An arginine on a helix of FliS, the flagellar secretion chaperone from Acidobacteriota, sits within reach of much of a nanobody's CDR3 loop. Beside it lie a hydrophobic patch and, further along the helix, a glutamate and a histidine. We follow the nanobody at this site one mutation at a time, comparing each variant with the working design, the best one so far. Every structure here is a computed model, and every binding outcome is a prediction drawn from those models rather than a measurement.

The target sequence: MHNKGAQAYLQTHVQSRTPVELVVMLYDGAIRFLGQARDAMASGDLVVKRHALSRGLAIVQELQHMLNMEAGGEVAQRLDGLYTYVLGRCYEANVQRDTKGLEEAIRLLTPLRDAWASVAATPTTPGA

The starting nanobody, numbered straight along its chain: EVQLVESGGGVVQPGGSLRLSCAASGFSIDIHLLYWYRQAAGIERELIASISLGGRTDYVDSVKGRFTISRDNSENTMYLQMNSLRAEDTGLYYCAAGDLFSDDDKPYWGQGTLVTVSS

This is the structural model for those sequences.
Amino acid sequence: MHNKGAQAYLQTHVQSRTPVELVVMLYDGAIRFLGQARDAMASGDLVVKRHALSRGLAIVQELQHMLNMEAGGEVAQRLDGLYTYVLGRCYEANVQRDTKGLEEAIRLLTPLRDAWASVAATPTTPGA
Amino acid sequence: EVQLVESGGGVVQPGGSLRLSCAASGFSIDIHLLYWYRQAAGIERELIASISLGGRTDYVDSVKGRFTISRDNSENTMYLQMNSLRAEDTGLYYCAAGDLFSDDDKPYWGQGTLVTVSS
């Protein structure tokens, strides 16, 4: 009875995210971890701050690296510059022990996350 | 039931090739950093290759140019192509998956597949 095995395989296989859905998840993850790092930095929890900052920065770097996997052009170049700027602001915030760079990073990423989420959601979103 | 299952190990002569597979079930690998580790007898498990979500790869020097890690998210599987095998490549090969978004640093591990390079 191969149909049940094939359906299970196809369901697992089909559950892979689209490229746009993955980008939205990466943005959400980056914003979440950078927020955790900001809060930990403000409260003096250096262990949590280091872990959260490391995770948030890794996600932004992954977003930057993935630009080469999508079509290039002016949008990719502008996003590359933005990610470079965000990484720099986060490094400065860490060195200076000041949350301003992390707050700015979150402020910059949030409207972009919303824009990507709008692209991922077609005009007719099931269940929405 | 999160599971990683390696396959493709076996006995091969020096200079030969093998392709290892690591099939995931119970989760999608699309959001994971993926790794191959190797453990020779009497030695700690060592990281030998990694691949990011976007396909960026990294290798230890001893395998660069001979081994190629790859991922196929649509098949929920990653691979290790091993060429120009040497006796020192003999060992138990493990795959691992790290969740980039989890607060927990515990990766998923496979059970290992044995590679023996000998005549």

That arginine is the target's R55. At the start, it forms backbone hydrogen bonds with the binder's D99, L100 and S102, and a salt bridge with D105. Also in CDR3, F101 rests on the target's M25, L26 and I59, while D103 pairs with the target's R32. CDR2 meets the target's E62 and H65, and CDR1 reaches R17 in a target loop.

The binder bearing G98D, in CDR3, is predicted to engage FliS more tightly than the starting design does. The glycine has no lasting contact, whereas the aspartate forms a salt bridge with the target's R55. A backbone hydrogen bond to R55 also shifts from the binder's L100 to D104. Either the charge pairing or a resettled loop could be helping. G98D joins the working design.

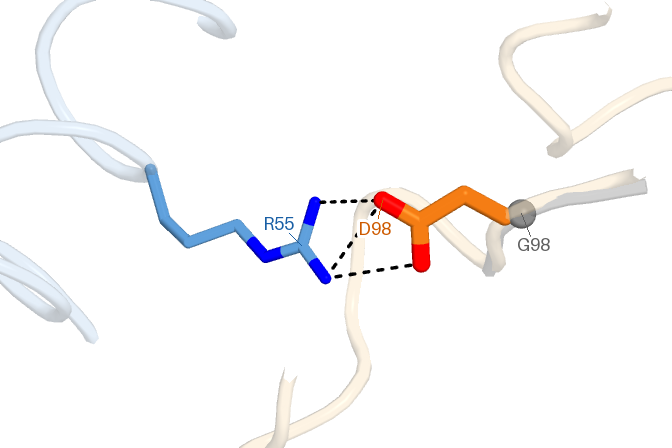
G98D beside the target's R55, with the old side chain in gray, the new one in orange and the target in blue. The close-ups each come from a single predicted structure, whose polar contacts are dashed; the description keeps to bonds found in a majority of the models.

Introducing L100I into CDR3 leaves the predicted affinity about where it was. Leucine and isoleucine both lie against the target's I59, and their matching size and greasiness probably make them interchangeable here. The working design keeps leucine.

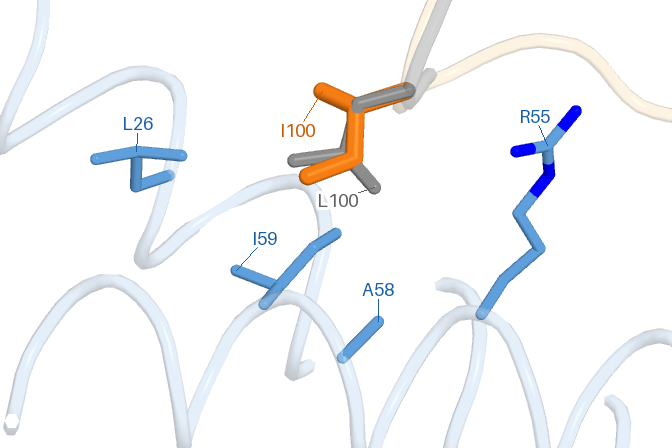
L100I with the target's L26, R55, A58 and I59.

The modelled interaction made by the D103W variant loses strength against the working design. In this CDR3 position, tryptophan spreads over the target's F33, Q36, V48, H51 and A52, but gives up the salt bridge to R32. The binder's D104 and D105 also lose hydrogen bonds to the target's R55 and H51, respectively. The added packing apparently cannot repay those polar losses.

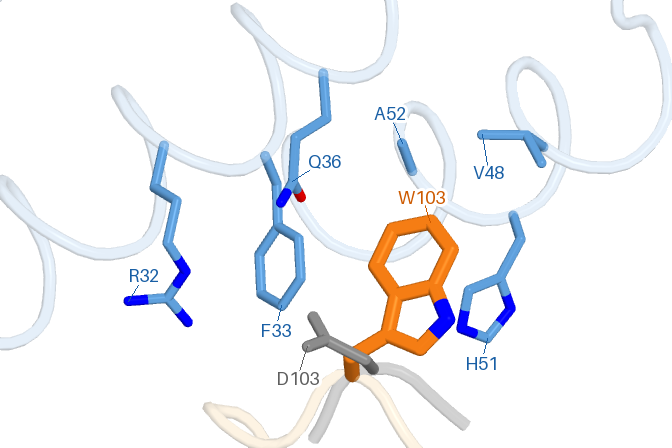
D103W among the target's R32, F33, Q36, V48, H51 and A52.

The G26I variant looks, in the model, like neither a better nor a worse binder than the working design. This CDR1 position makes no stable contact with FliS as glycine or as isoleucine, and the mutation is left behind.

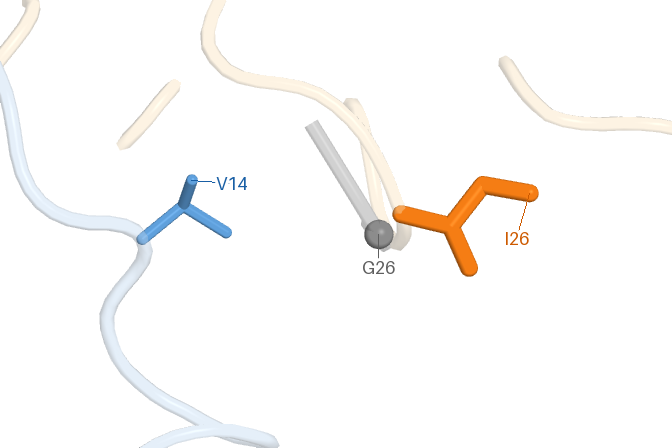
G26I with the target's V14.

The binder bearing L100Y is expected to hold FliS less tightly than the working design does. Tyrosine trades leucine's packing against the target's I59 for a hydrogen bond to E62, and the binder's S102 loses its backbone hydrogen bond to the target's R55. The long aromatic side chain may sit awkwardly in a space suited to leucine.

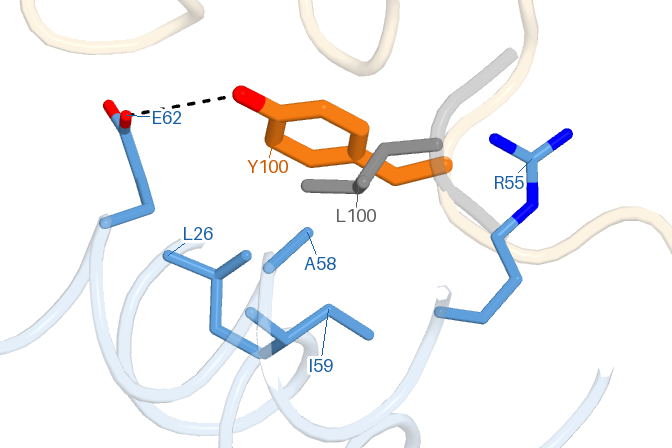
L100Y near the target's R55, I59 and E62.

Introducing F101W into CDR3 lowers the predicted affinity. Phenylalanine nestles among the target's M25, L26, G29 and I59. Tryptophan gains a hydrogen bond to the backbone of M25, but its packing shrinks to that residue. Other contacts shift too, with the binder's I31 leaving the target's R17 and its L100 leaving the target's I59. The bigger ring seems to fit the patch poorly and disturb its neighbours.

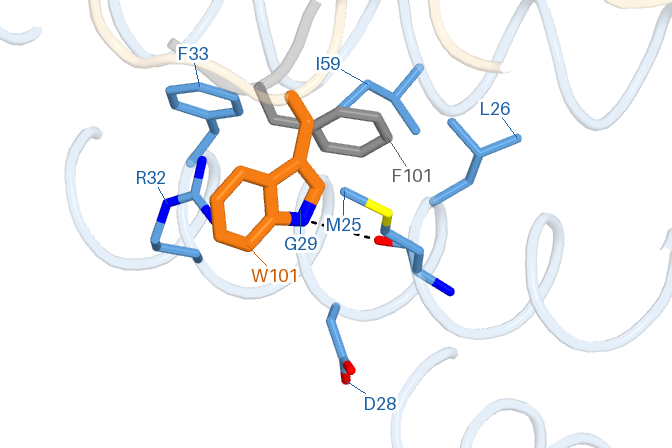
F101W with the target's M25, L26, G29, R32 and I59.

The computed interaction made by the S28H variant keeps roughly the strength of the working design. This CDR1 serine only grazes the target's S16 and R17, and histidine finds no consistent partner. Little seems to be at stake, and serine stays.

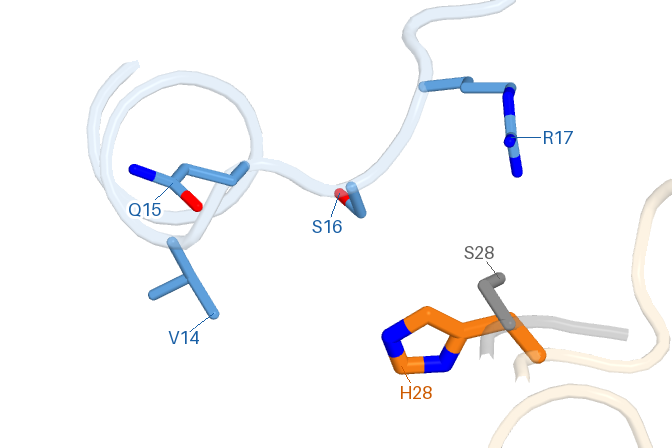
S28H beside the target's V14, Q15, S16 and R17.

The D98Q variant looks about as good a binder as the working design in the prediction. Glutamine makes no steady contact, so the salt bridge to the target's R55 disappears, and the backbone hydrogen bond to R55 moves from the binder's D104 back to L100. The salt bridge alone therefore seems not to explain the gain from G98D, and replacing a flexible glycine may matter as well. Aspartate remains in place.

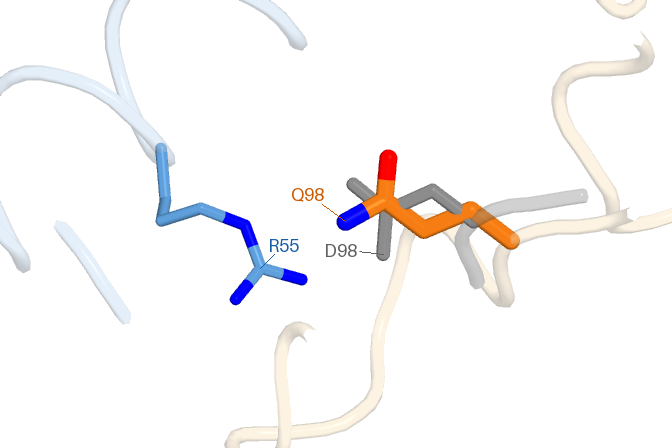
D98Q with the target's R55.

The binder bearing D98Y is predicted to engage FliS far less tightly than the working design does. Tyrosine replaces the salt bridge to the target's R55 with a hydrogen bond. Since glutamine drops the charge without harm, bulk is the likelier problem, though the contacts do not account for so large a loss.

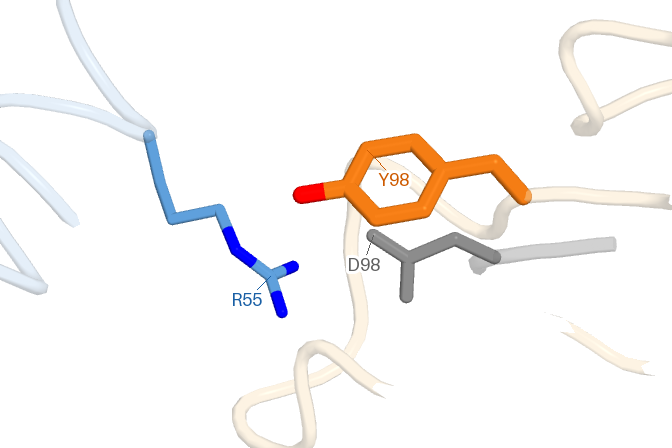
D98Y with the target's R55.

Introducing L53H into CDR2 sharply lowers the expected affinity. Leucine leans on the target's E62 and makes a backbone hydrogen bond to it. With histidine, the model cannot place the binder reliably, so there are no new contacts to interpret. A polar ring may be unwelcome near the target's hydrophobic L22 and L26, but that is a guess.

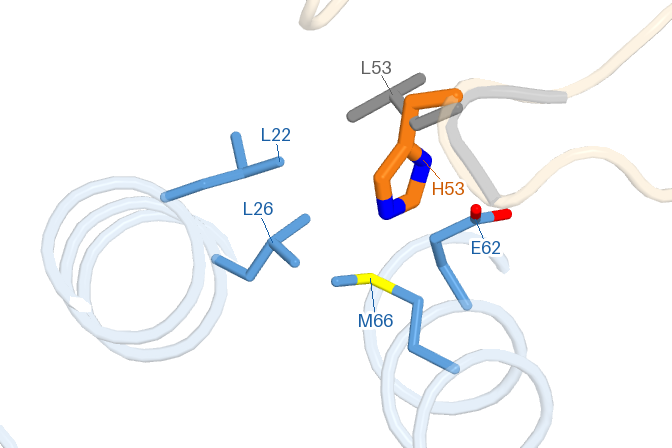
L53H, laid onto the earlier design's pose, with the target's L22, L26, E62 and M66.

The modelled interaction made by the D99E variant is weaker than that of the working design. This CDR3 aspartate has a backbone hydrogen bond with the target's R55, which glutamate only brushes. The charge is unchanged, so the extra length probably upsets the local shape of the loop.

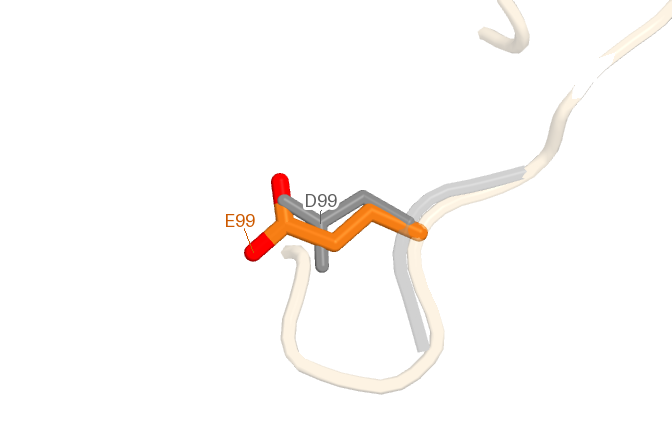
D99E, with no target residue near enough to draw.

The D99W variant looks like a much worse binder than the working design in the model. The backbone hydrogen bond to the target's R55 again gives way to a glancing contact. Together with glutamate, this suggests that the loop needs a short side chain here to hold its position.

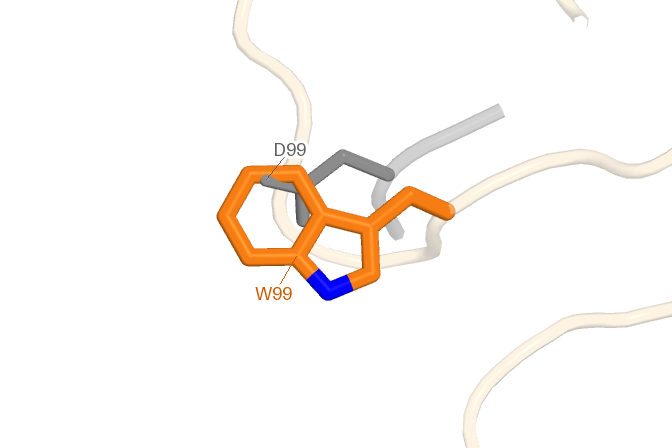
D99W, with no target residue close enough to show.

The binder bearing R56L, in CDR2, is expected to grip FliS less tightly than the working design does. Both side chains rest against the target's H65, so the contacts leave the loss unexplained. A positive charge may be useful near the target's E62.

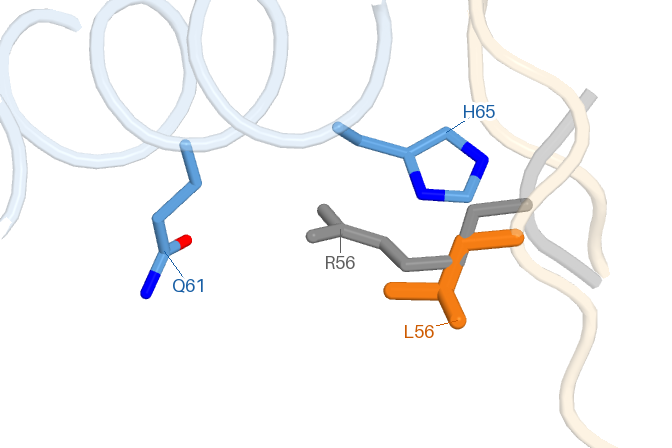
R56L beside the target's Q61 and H65.

Introducing G54S into CDR2 raises the predicted affinity. Glycine offers only a backbone hydrogen bond to the target's E62. Serine keeps it, adds a backbone bond to the target's H65, hydrogen bonds to both through its side chain, and packs against H65. A small hydroxyl group seems well matched to this polar pair. G54S is carried into the working design alongside G98D.

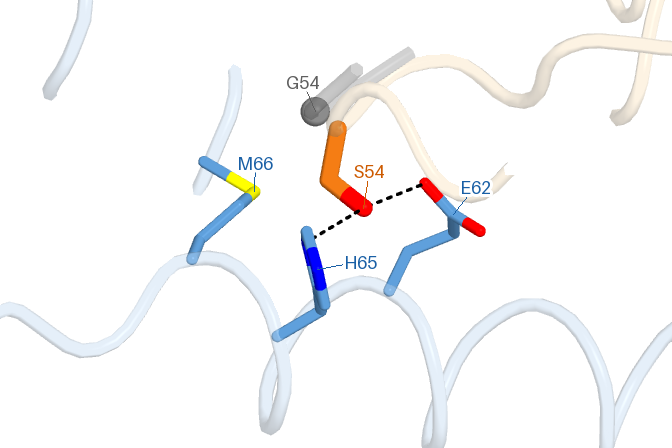
G54S with the target's E62, H65 and M66.

The computed interaction made by the L100F variant loses strength against the updated working design. Phenylalanine keeps the contact with the target's I59, reaches L26, A58 and E62, and makes a backbone hydrogen bond to R55. These wider contacts do not explain the decline, but tyrosine also fares poorly here, which suggests that an aromatic ring is hard to accommodate.

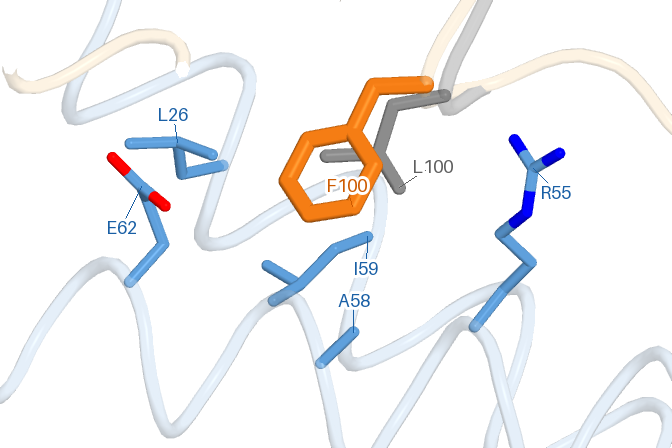
L100F among the target's L26, R55, A58, I59 and E62.

The L53V variant looks, by prediction, like a worse binder than the working design. Valine preserves the backbone hydrogen bond to the target's E62 and adds packing against L22, so no lost contact accounts for the result. Branching close to the backbone may strain this part of CDR2. Leucine stays.

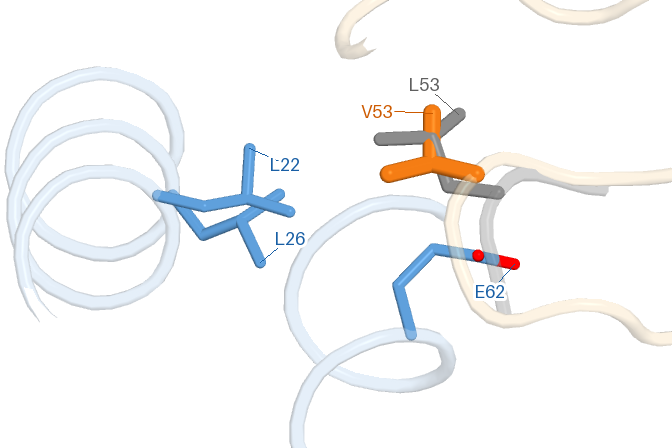
L53V with the target's L22, L26 and E62.

The best design overall is G54S/G98D. It is predicted to bind far better than the starting nanobody, with moderate confidence in its modelled interface.

The final sequence: EVQLVESGGGVVQPGGSLRLSCAASGFSIDIHLLYWYRQAAGIERELIASISLSGRTDYVDSVKGRFTISRDNSENTMYLQMNSLRAEDTGLYYCAADDLFSDDDKPYWGQGTLVTVSS

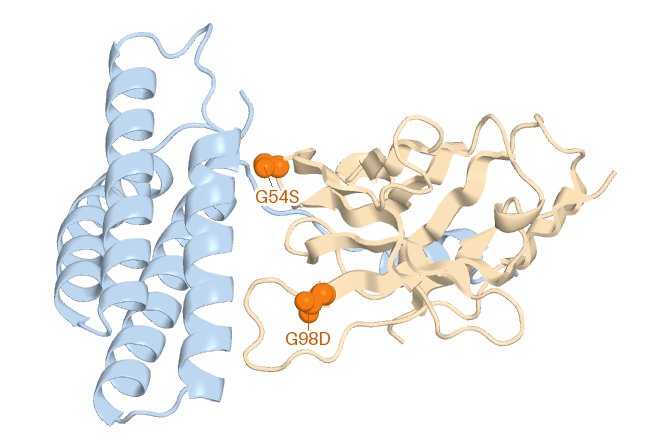
The whole final complex, with FliS in pale blue, the nanobody in pale orange and the G54S/G98D side chains as orange spheres.

For this face of FliS, the predictions favor an acidic CDR3 with a hydrophobic centre. The binder's D103 pairs with the target's R32, while its D98 and D105 pair with the target's R55, supported by backbone hydrogen bonds along the loop. Binder position 98 does about as well with glutamine, but position 99 prefers aspartate even to glutamate. Against the target's M25, L26 and I59, the favored side chains are phenylalanine at 101 and leucine or isoleucine at 100.

Around the target's E62 and H65, the predictions favor small hydrogen bonding side chains, with the binder's S54 joining S52, along with leucine at 53 and arginine at 56. In CDR1, D30 and I31 hold the target's R17, though neither is varied here, and the mutations at 26 and 28 make little difference. The main thing to avoid is added bulk in CDR3: larger aromatic residues at 98, 99, 100, 101 and 103 all weaken predicted binding, even when they touch more of the target.